# Mutating an antibody Fv against ribosomal protein uL29

The target is large ribosomal subunit protein uL29 from Chloroflexota.

Target sequence: MRAKEVREMSLEKAEETLEDAREAFFKLRFQFATGQLPDTSKLRTARREIARIATVVREMERAQEVSK

Starting Fv, with each chain numbered sequentially: VH: QVQLQESGAEVMKPGASVKISCKATGYSITDKIMEWMKQRPGGGLEYIGEIRPGKSGAYYNEKFKGKATFTADTSSNTAYMQLSSLTSEDSAVYYCARDTFRDDYWGQGTTLTVSS VL: DIELTQSPATLSVTPGDSVSLSCRASQSVDFLVHWYQQKSHEPPRLLIKYADILLSGIPSRFSGSGSGTDFTLSINSVETEDFGMYFCGQESLLNFTFGGGTKLEIK

Modelled complex:
Amino acid sequence: MRAKEVREMSLEKAEETLEDAREAFFKLRFQFATGQLPDTSKLRTARREIARIATVVREMERAQEVSK
Amino acid sequence: QVQLQESGAEVMKPGASVKISCKATGYSITDKIMEWMKQRPGGGLEYIGEIRPGKSGAYYNEKFKGKATFTADTSSNTAYMQLSSLTSEDSAVYYCARDTFRDDYWGQGTTLTVSS
Amino acid sequence: DIELTQSPATLSVTPGDSVSLSCRASQSVDFLVHWYQQKSHEPPRLLIKYADILLSGIPSRFSGSGSGTDFTLSINSVETEDFGMYFCGQESLLNFTFGGGTKLEIK
């Protein structure tokens, strides 16, 4: 998911998206630990997805605090 | 509000097993990942692993594979960690925590003492 | 596993001083580093997530910075309630790992 797509969301939706990304990363780590993950590059991709979404959530939180 | 209540302190003999409980209130344990942590006196935190109750199983740090086993009872909203074949190296405070990288919900800690 | 090295091990300061605590990773962890405070007989408390995102309710005198392998927790004008242990933790690889901690104590 691209950062600009996340910026178009509400903060609530962006936080839900971050939680979904963390859940996806958990699933991949479980698959890896049980020998059920043939493409291990997915672990790094999922980790970077989390970081990307978290960066945008932080930007949105700062923007909301200023507008209050 | 969200609260994690762990079972009380335990004093155990080497070779025994112990089961630590973590009862959640304020949310369903099936909604969030739960982590388990170990902290020996004067030491830093050590990650044991995590579970998503009611969904995909559990992930264990290799150091604790065979030592720790995670289970959950969704009807009582309670997670469990069993530690087997106890040694003095298992003497520590054990925490359950919910989503430690976003939320600030930790159990109060369970002190385990394994004495020879 | 990724090793996190915190320095200094102990930092003795007077209230009002500003301080920086270091956390260095044995390999890149991108931004996936978090900072915790722990006071005696309490569980850890999350202060900062993803290197620089301050949690709600944490005083603005706390801030985080860094990426890759070098991370810093800064406390601008230390207050008496800030004394205690500080840990960094990372979630970049399969196993989460934590640093050994920095003790912030009154001089």

All structures and binding outcomes here are computed predictions, and none has been measured in an experiment.

## 1. Heavy-chain R52→S

In CDR-H2, R52 lies against the target's E23 and F26 and forms a salt bridge with E23. With serine there, the prediction is about level with the reference, the best design so far, which stays in place. Serine keeps only the F26 contact, so the bridge seems dispensable.

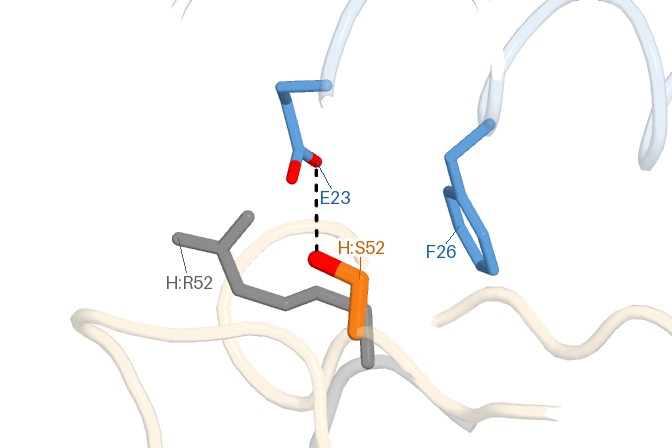
Heavy-chain R52→S beside target E23 and F26, with the old side chain gray, the new one orange and target residues blue. Dashes in these pictures mark polar contacts in a single prediction; the text counts only contacts that most of the models share.

## 2. Heavy-chain E50→L and R102→N

E50 in CDR-H2 touches target F26 and pairs with R29, while R102 in CDR-H3 hydrogen-bonds to the backbone of target E15. The variant comes out behind in the prediction and is dropped. Its placement is too uncertain to read new contacts. Leucine cannot balance R29's charge, a plausible cost, but either mutation could be responsible.

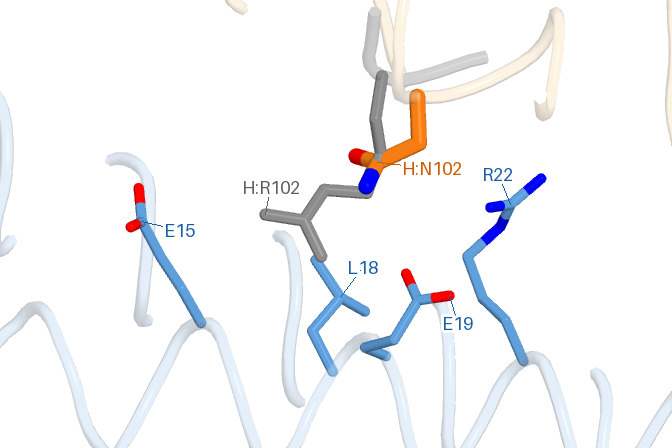
Heavy-chain R102→N, overlaid on the reference pose, with target E15, L18, E19 and R22.

## 3. Heavy-chain G57→L

G57 in CDR-H2 only grazes target F26 and F30. Leucine leaves the prediction essentially unchanged and is not kept. It does rest against both rings, so extra hydrophobic contact alone appears insufficient here.

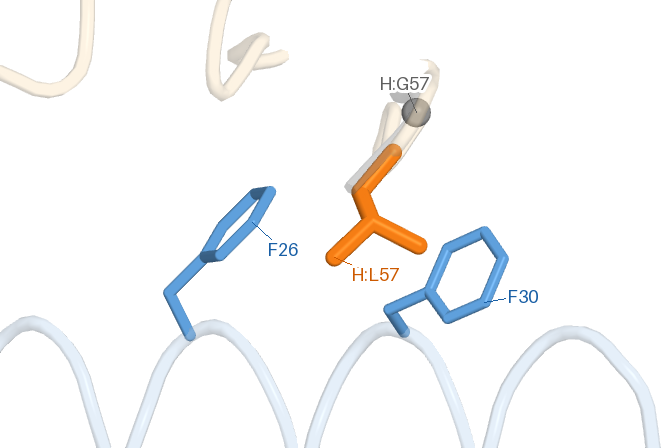
Heavy-chain G57→L with target F26 and F30.

## 4. Heavy-chain F101→H

F101 in CDR-H3 leans against target R22. Histidine comes out ahead in the prediction, and this variant becomes the reference. It keeps that contact and adds hydrogen bonds to target E19 and R22, although heavy-chain D99 loses its salt bridge to R22. A ring with polar nitrogens probably suits this charged stretch of helix better than a purely hydrophobic one.

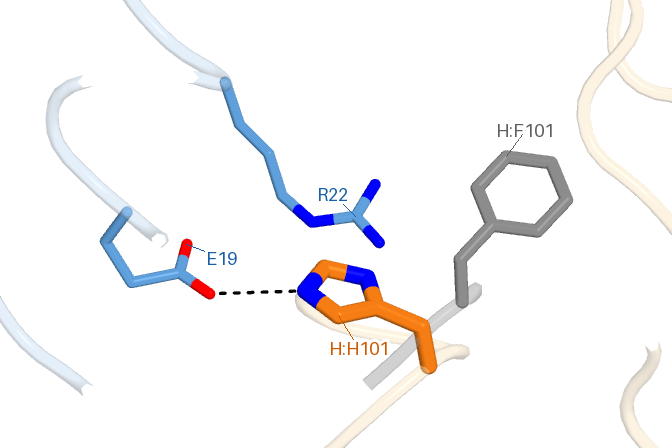
Heavy-chain F101→H with target E19 and R22.

## 5. Heavy-chain K32→R and light-chain D30→L

In the current reference, K32 in CDR-H1 has no consistent target contact, and D30 in CDR-L1 just brushes target A51. The prediction is a near tie, so neither mutation is retained. The arginine skims target E19 and the leucine skims A51, apparently too lightly to matter.

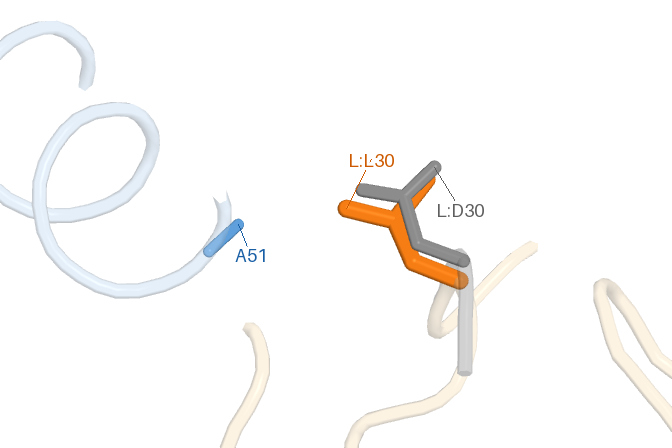
Light-chain D30→L with target A51.

## 6. Heavy-chain S56→R and light-chain D52→N

S56 in CDR-H2 sits against target F26, and D52 in CDR-L2 forms salt bridges with target R58 and R62. This pair falls behind in the prediction and is discarded. The new arginine only grazes target F30, while the asparagine touches R58 but makes neither bridge. Removing an acid beside two arginines is a likely cost, though the S56 mutation may contribute.

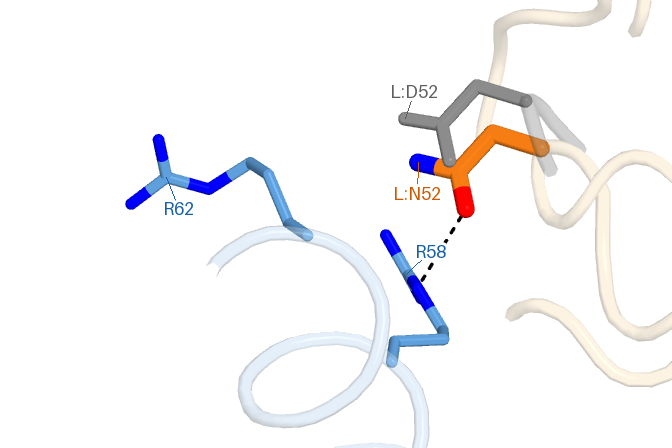
Light-chain D52→N with target R58 and R62.

## 7. Heavy-chain R52→G

This mutation removes the whole side chain that touches target F26 and pairs with E23. The variant finishes level in the prediction, and the reference stands. Glycine hardly reaches F26, but heavy-chain K55 now bridges to E23. A neighbor that can take over may help explain the tolerance.

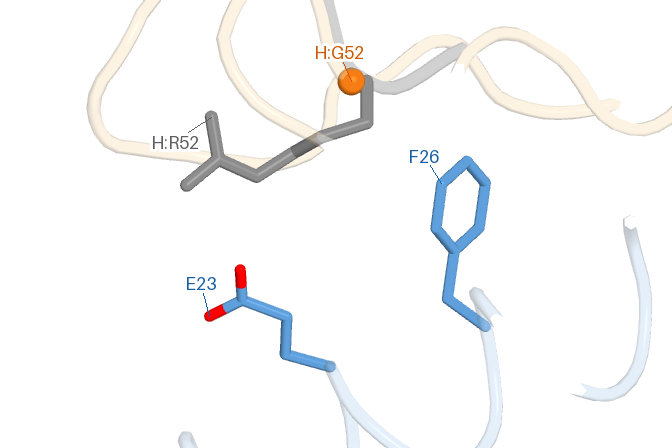
Heavy-chain R52→G with target E23 and F26.

## 8. Heavy-chain I33→L and light-chain L93→G

I33 in CDR-H1 contacts target E23 and F26, and L93 in CDR-L3 contacts target L43, R44 and R47. Together the mutations come out ahead in the prediction, and both enter the reference.

L33 keeps F26, while G93 only brushes target F25 and R29. Light-chain S92 gains a hydrogen bond to target R47, and heavy-chain Y59 reaches F26. Shedding bulk may let CDR-L3 settle better, but the two mutations' effects cannot be separated.

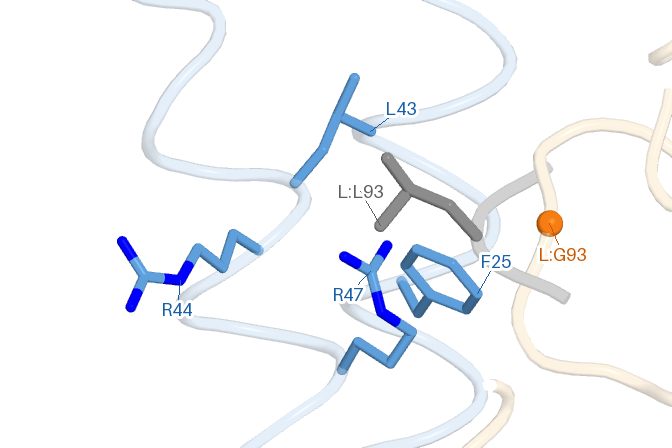
Light-chain L93→G with target F25, L43, R44 and R47.

## 9. Light-chain G93→S and F96→W

Both sit in CDR-L3, where G93 skims target F25 and R29 and F96 rests against R29. The prediction hardly moves, and the pair is set aside. Serine makes the same faint contacts as glycine. Tryptophan leaves R29 and grazes target R22, while light-chain F31 loses target A51, A54 and T55. The contacts do not explain why these losses cost so little.

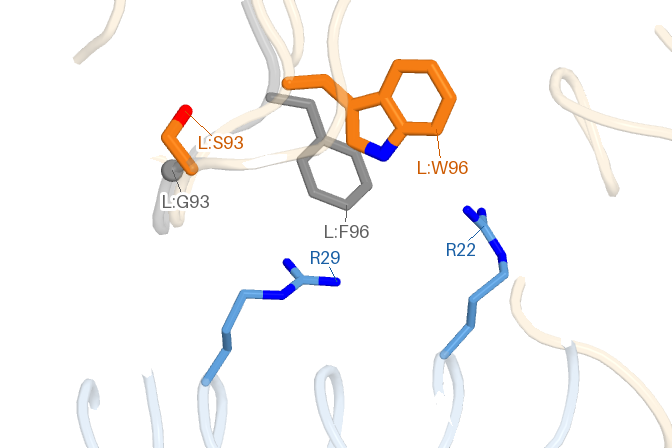
Light-chain G93→S and F96→W with target R22 and R29.

## 10. Heavy-chain R52→M and light-chain L94→T

R52 pairs with target E23. L94 in CDR-L3 touches target R29, F32 and L43, and its backbone hydrogen-bonds to R29. The prediction puts this variant behind, so it is not adopted.

Methionine lies along target E23, F26 and K27, while threonine loses L43 and the backbone bond. Since serine and glycine are tolerated at heavy-chain 52, suspicion falls on the shorter, more polar T94, although methionine could carry its own cost.

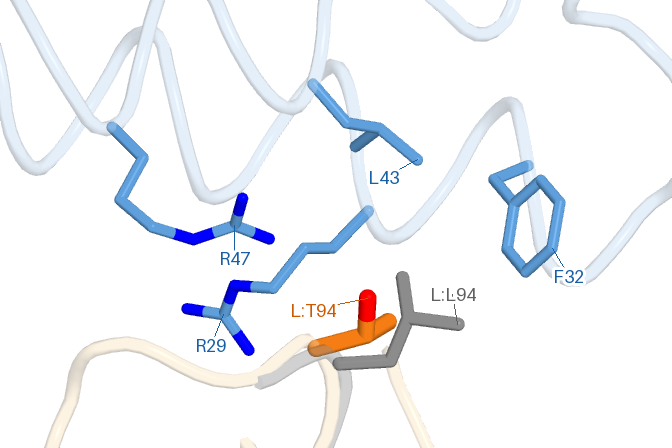
Light-chain L94→T with target R29, F32, L43 and R47.

## 11. Heavy-chain G57→E and light-chain F31→N

G57 makes only glancing contact with target F26 and F30, while F31 in CDR-L1 covers target A51, A54, T55 and R58. This combination moves ahead in the prediction and becomes the reference.

E57 lies against target F26, K27 and F30 and forms a salt bridge with K27, something leucine could not offer. N31 hydrogen-bonds to target T55 and the backbone of A51. These matched polar contacts may outweigh bonds lost elsewhere, including heavy-chain H101's to E19, but neither mutation can claim the gain alone.

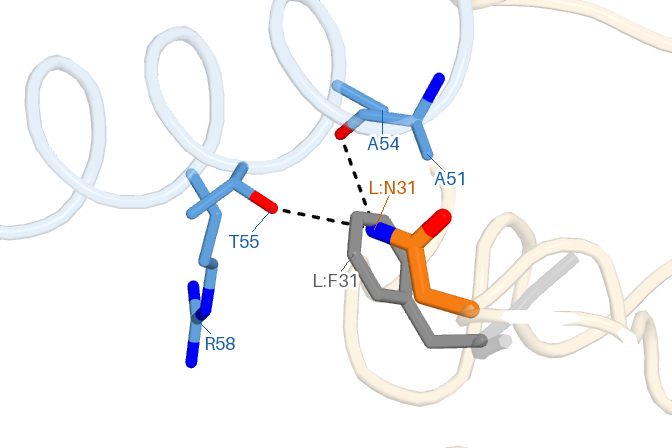
Light-chain F31→N with target A51, A54, T55 and R58.

## 12. Heavy-chain L33→N and light-chain N31→K

In this reference L33 touches target E23 and F26, and N31 makes its hydrogen bonds to A51 and T55. The variant lands behind in the prediction, so both residues stay. N33 retains only F26, and K31 loses both bonds. A polar amide may be a poor partner for the F26 ring, and a long lysine a poor substitute for asparagine's compact bonding group.

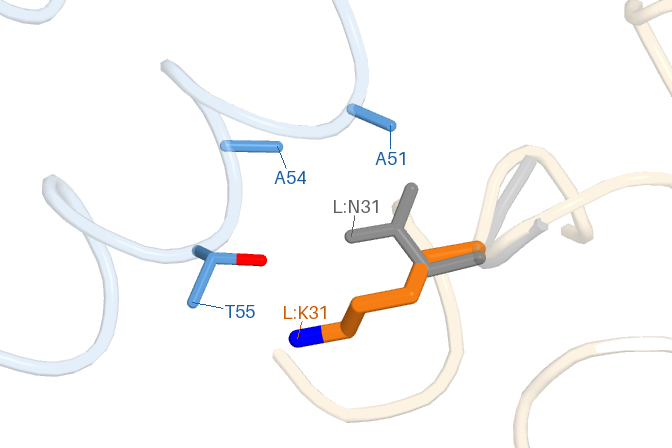
Light-chain N31→K with target A51, A54 and T55.

## 13. Heavy-chain Y59→D and light-chain G93→M

Y59 in CDR-H2 spans target F26, R29 and A33, while G93 lightly meets F25 and R29. The pair comes out far behind in the prediction and is rejected.

Aspartate gains a salt bridge to R29 but gives up A33, and methionine reaches target L43. Heavy-chain E57 also loses its contacts with F26 and K27, including the bridge. Losing the aromatic ring, restoring bulk at 93, or both may unsettle the interface more than a new charge pair can offset.

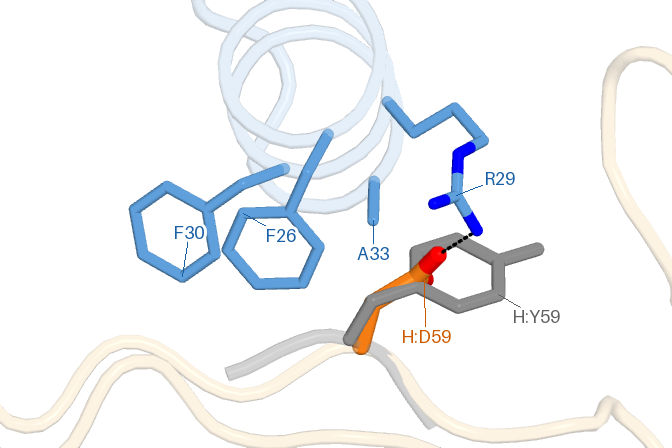
Heavy-chain Y59→D with target F26, R29, F30 and A33.

## 14. Heavy-chain I51→L and light-chain I53→E

I51 in CDR-H2 scarcely reaches target F26, and I53 in CDR-L2 contacts target A54 and R58. The variant draws level in the prediction, leaving the reference unchanged. L51 makes no lasting contact. E53 touches R58 but also approaches the target's negative E61, so attraction and repulsion may cancel.

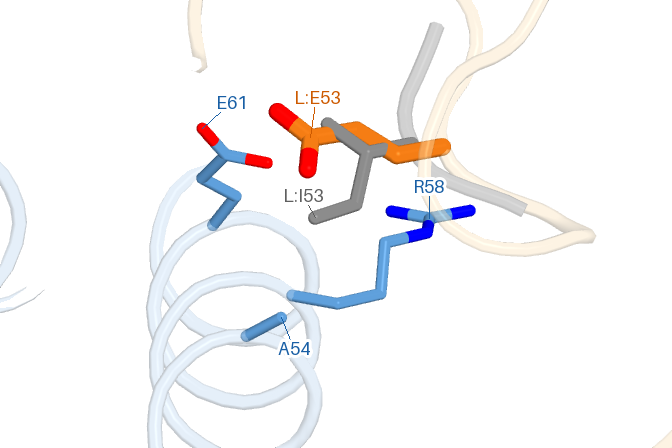
Light-chain I53→E with target A54, R58 and E61.

## 15. Light-chain K49→R

The framework residue K49 sits near target R22, placing two positive charges together. Arginine comes out ahead in the prediction and is kept.

R49 forms a salt bridge with target E15, so its longer reach probably trades a repulsion for an attraction. Heavy-chain H101 regains its bond to target E19 and light-chain D52 its bridge to R58, while heavy-chain E35 loses a bridge to R22. Those same shifts appear without benefit in variant 14, which points to the E15 pairing as the likelier cause.

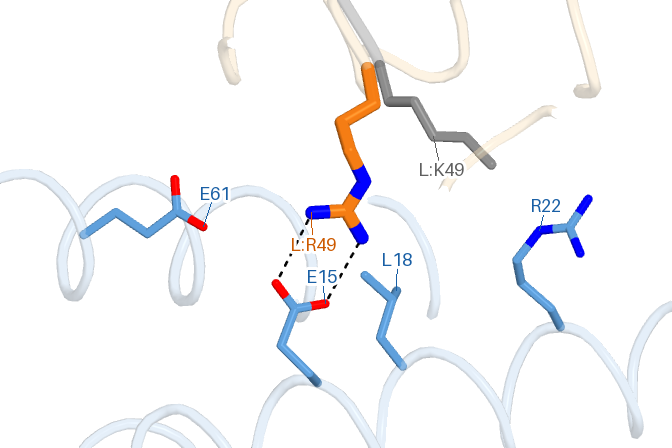
Light-chain K49→R with target E15, L18, R22 and E61.

## What the predictions favor against uL29

Variant 15 is the best design overall, far ahead of the start in the prediction and with a confidently modelled interface. It carries heavy-chain I33→L, G57→E and F101→H, and light-chain F31→N, K49→R and L93→G.

Final Fv: VH: QVQLQESGAEVMKPGASVKISCKATGYSITDKLMEWMKQRPGGGLEYIGEIRPGKSEAYYNEKFKGKATFTADTSSNTAYMQLSSLTSEDSAVYYCARDTHRDDYWGQGTTLTVSS VL: DIELTQSPATLSVTPGDSVSLSCRASQSVDNLVHWYQQKSHEPPRLLIRYADILLSGIPSRFSGSGSGTDFTLSINSVETEDFGMYFCGQESGLNFTFGGGTKLEIK

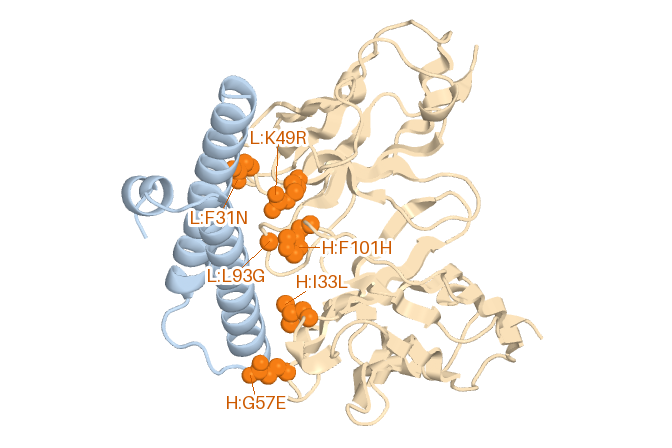
The final complex, with the target pale blue, the Fv pale orange and side chains that differ from the start as orange spheres.

Around target F26, R29 and F32, the predictions favor hydrophobic or aromatic side chains at heavy-chain 33 and 59 and light-chain 94. Acids sit beside the target's basic residues: heavy-chain E50 at R29, heavy-chain E57 at K27 and light-chain D52 at R58. Light-chain N31 supplies short hydrogen bonds at target A51 and T55, and a small residue seems to suit light-chain 93.

The best-supported choices, each tested alone, are histidine at heavy-chain 101 for target E19 and R22, and arginine at light-chain 49 for target E15. Heavy-chain 52 tolerates small replacements.

The predictions discourage neutralizing heavy-chain E50 or light-chain D52, making the hydrophobic positions polar, and placing long side chains at light-chain 31 or 93, although each warning comes from paired mutations. Added hydrophobic contact at heavy-chain 57 brings no predicted gain by itself, and a new salt bridge may not repay the contacts it displaces.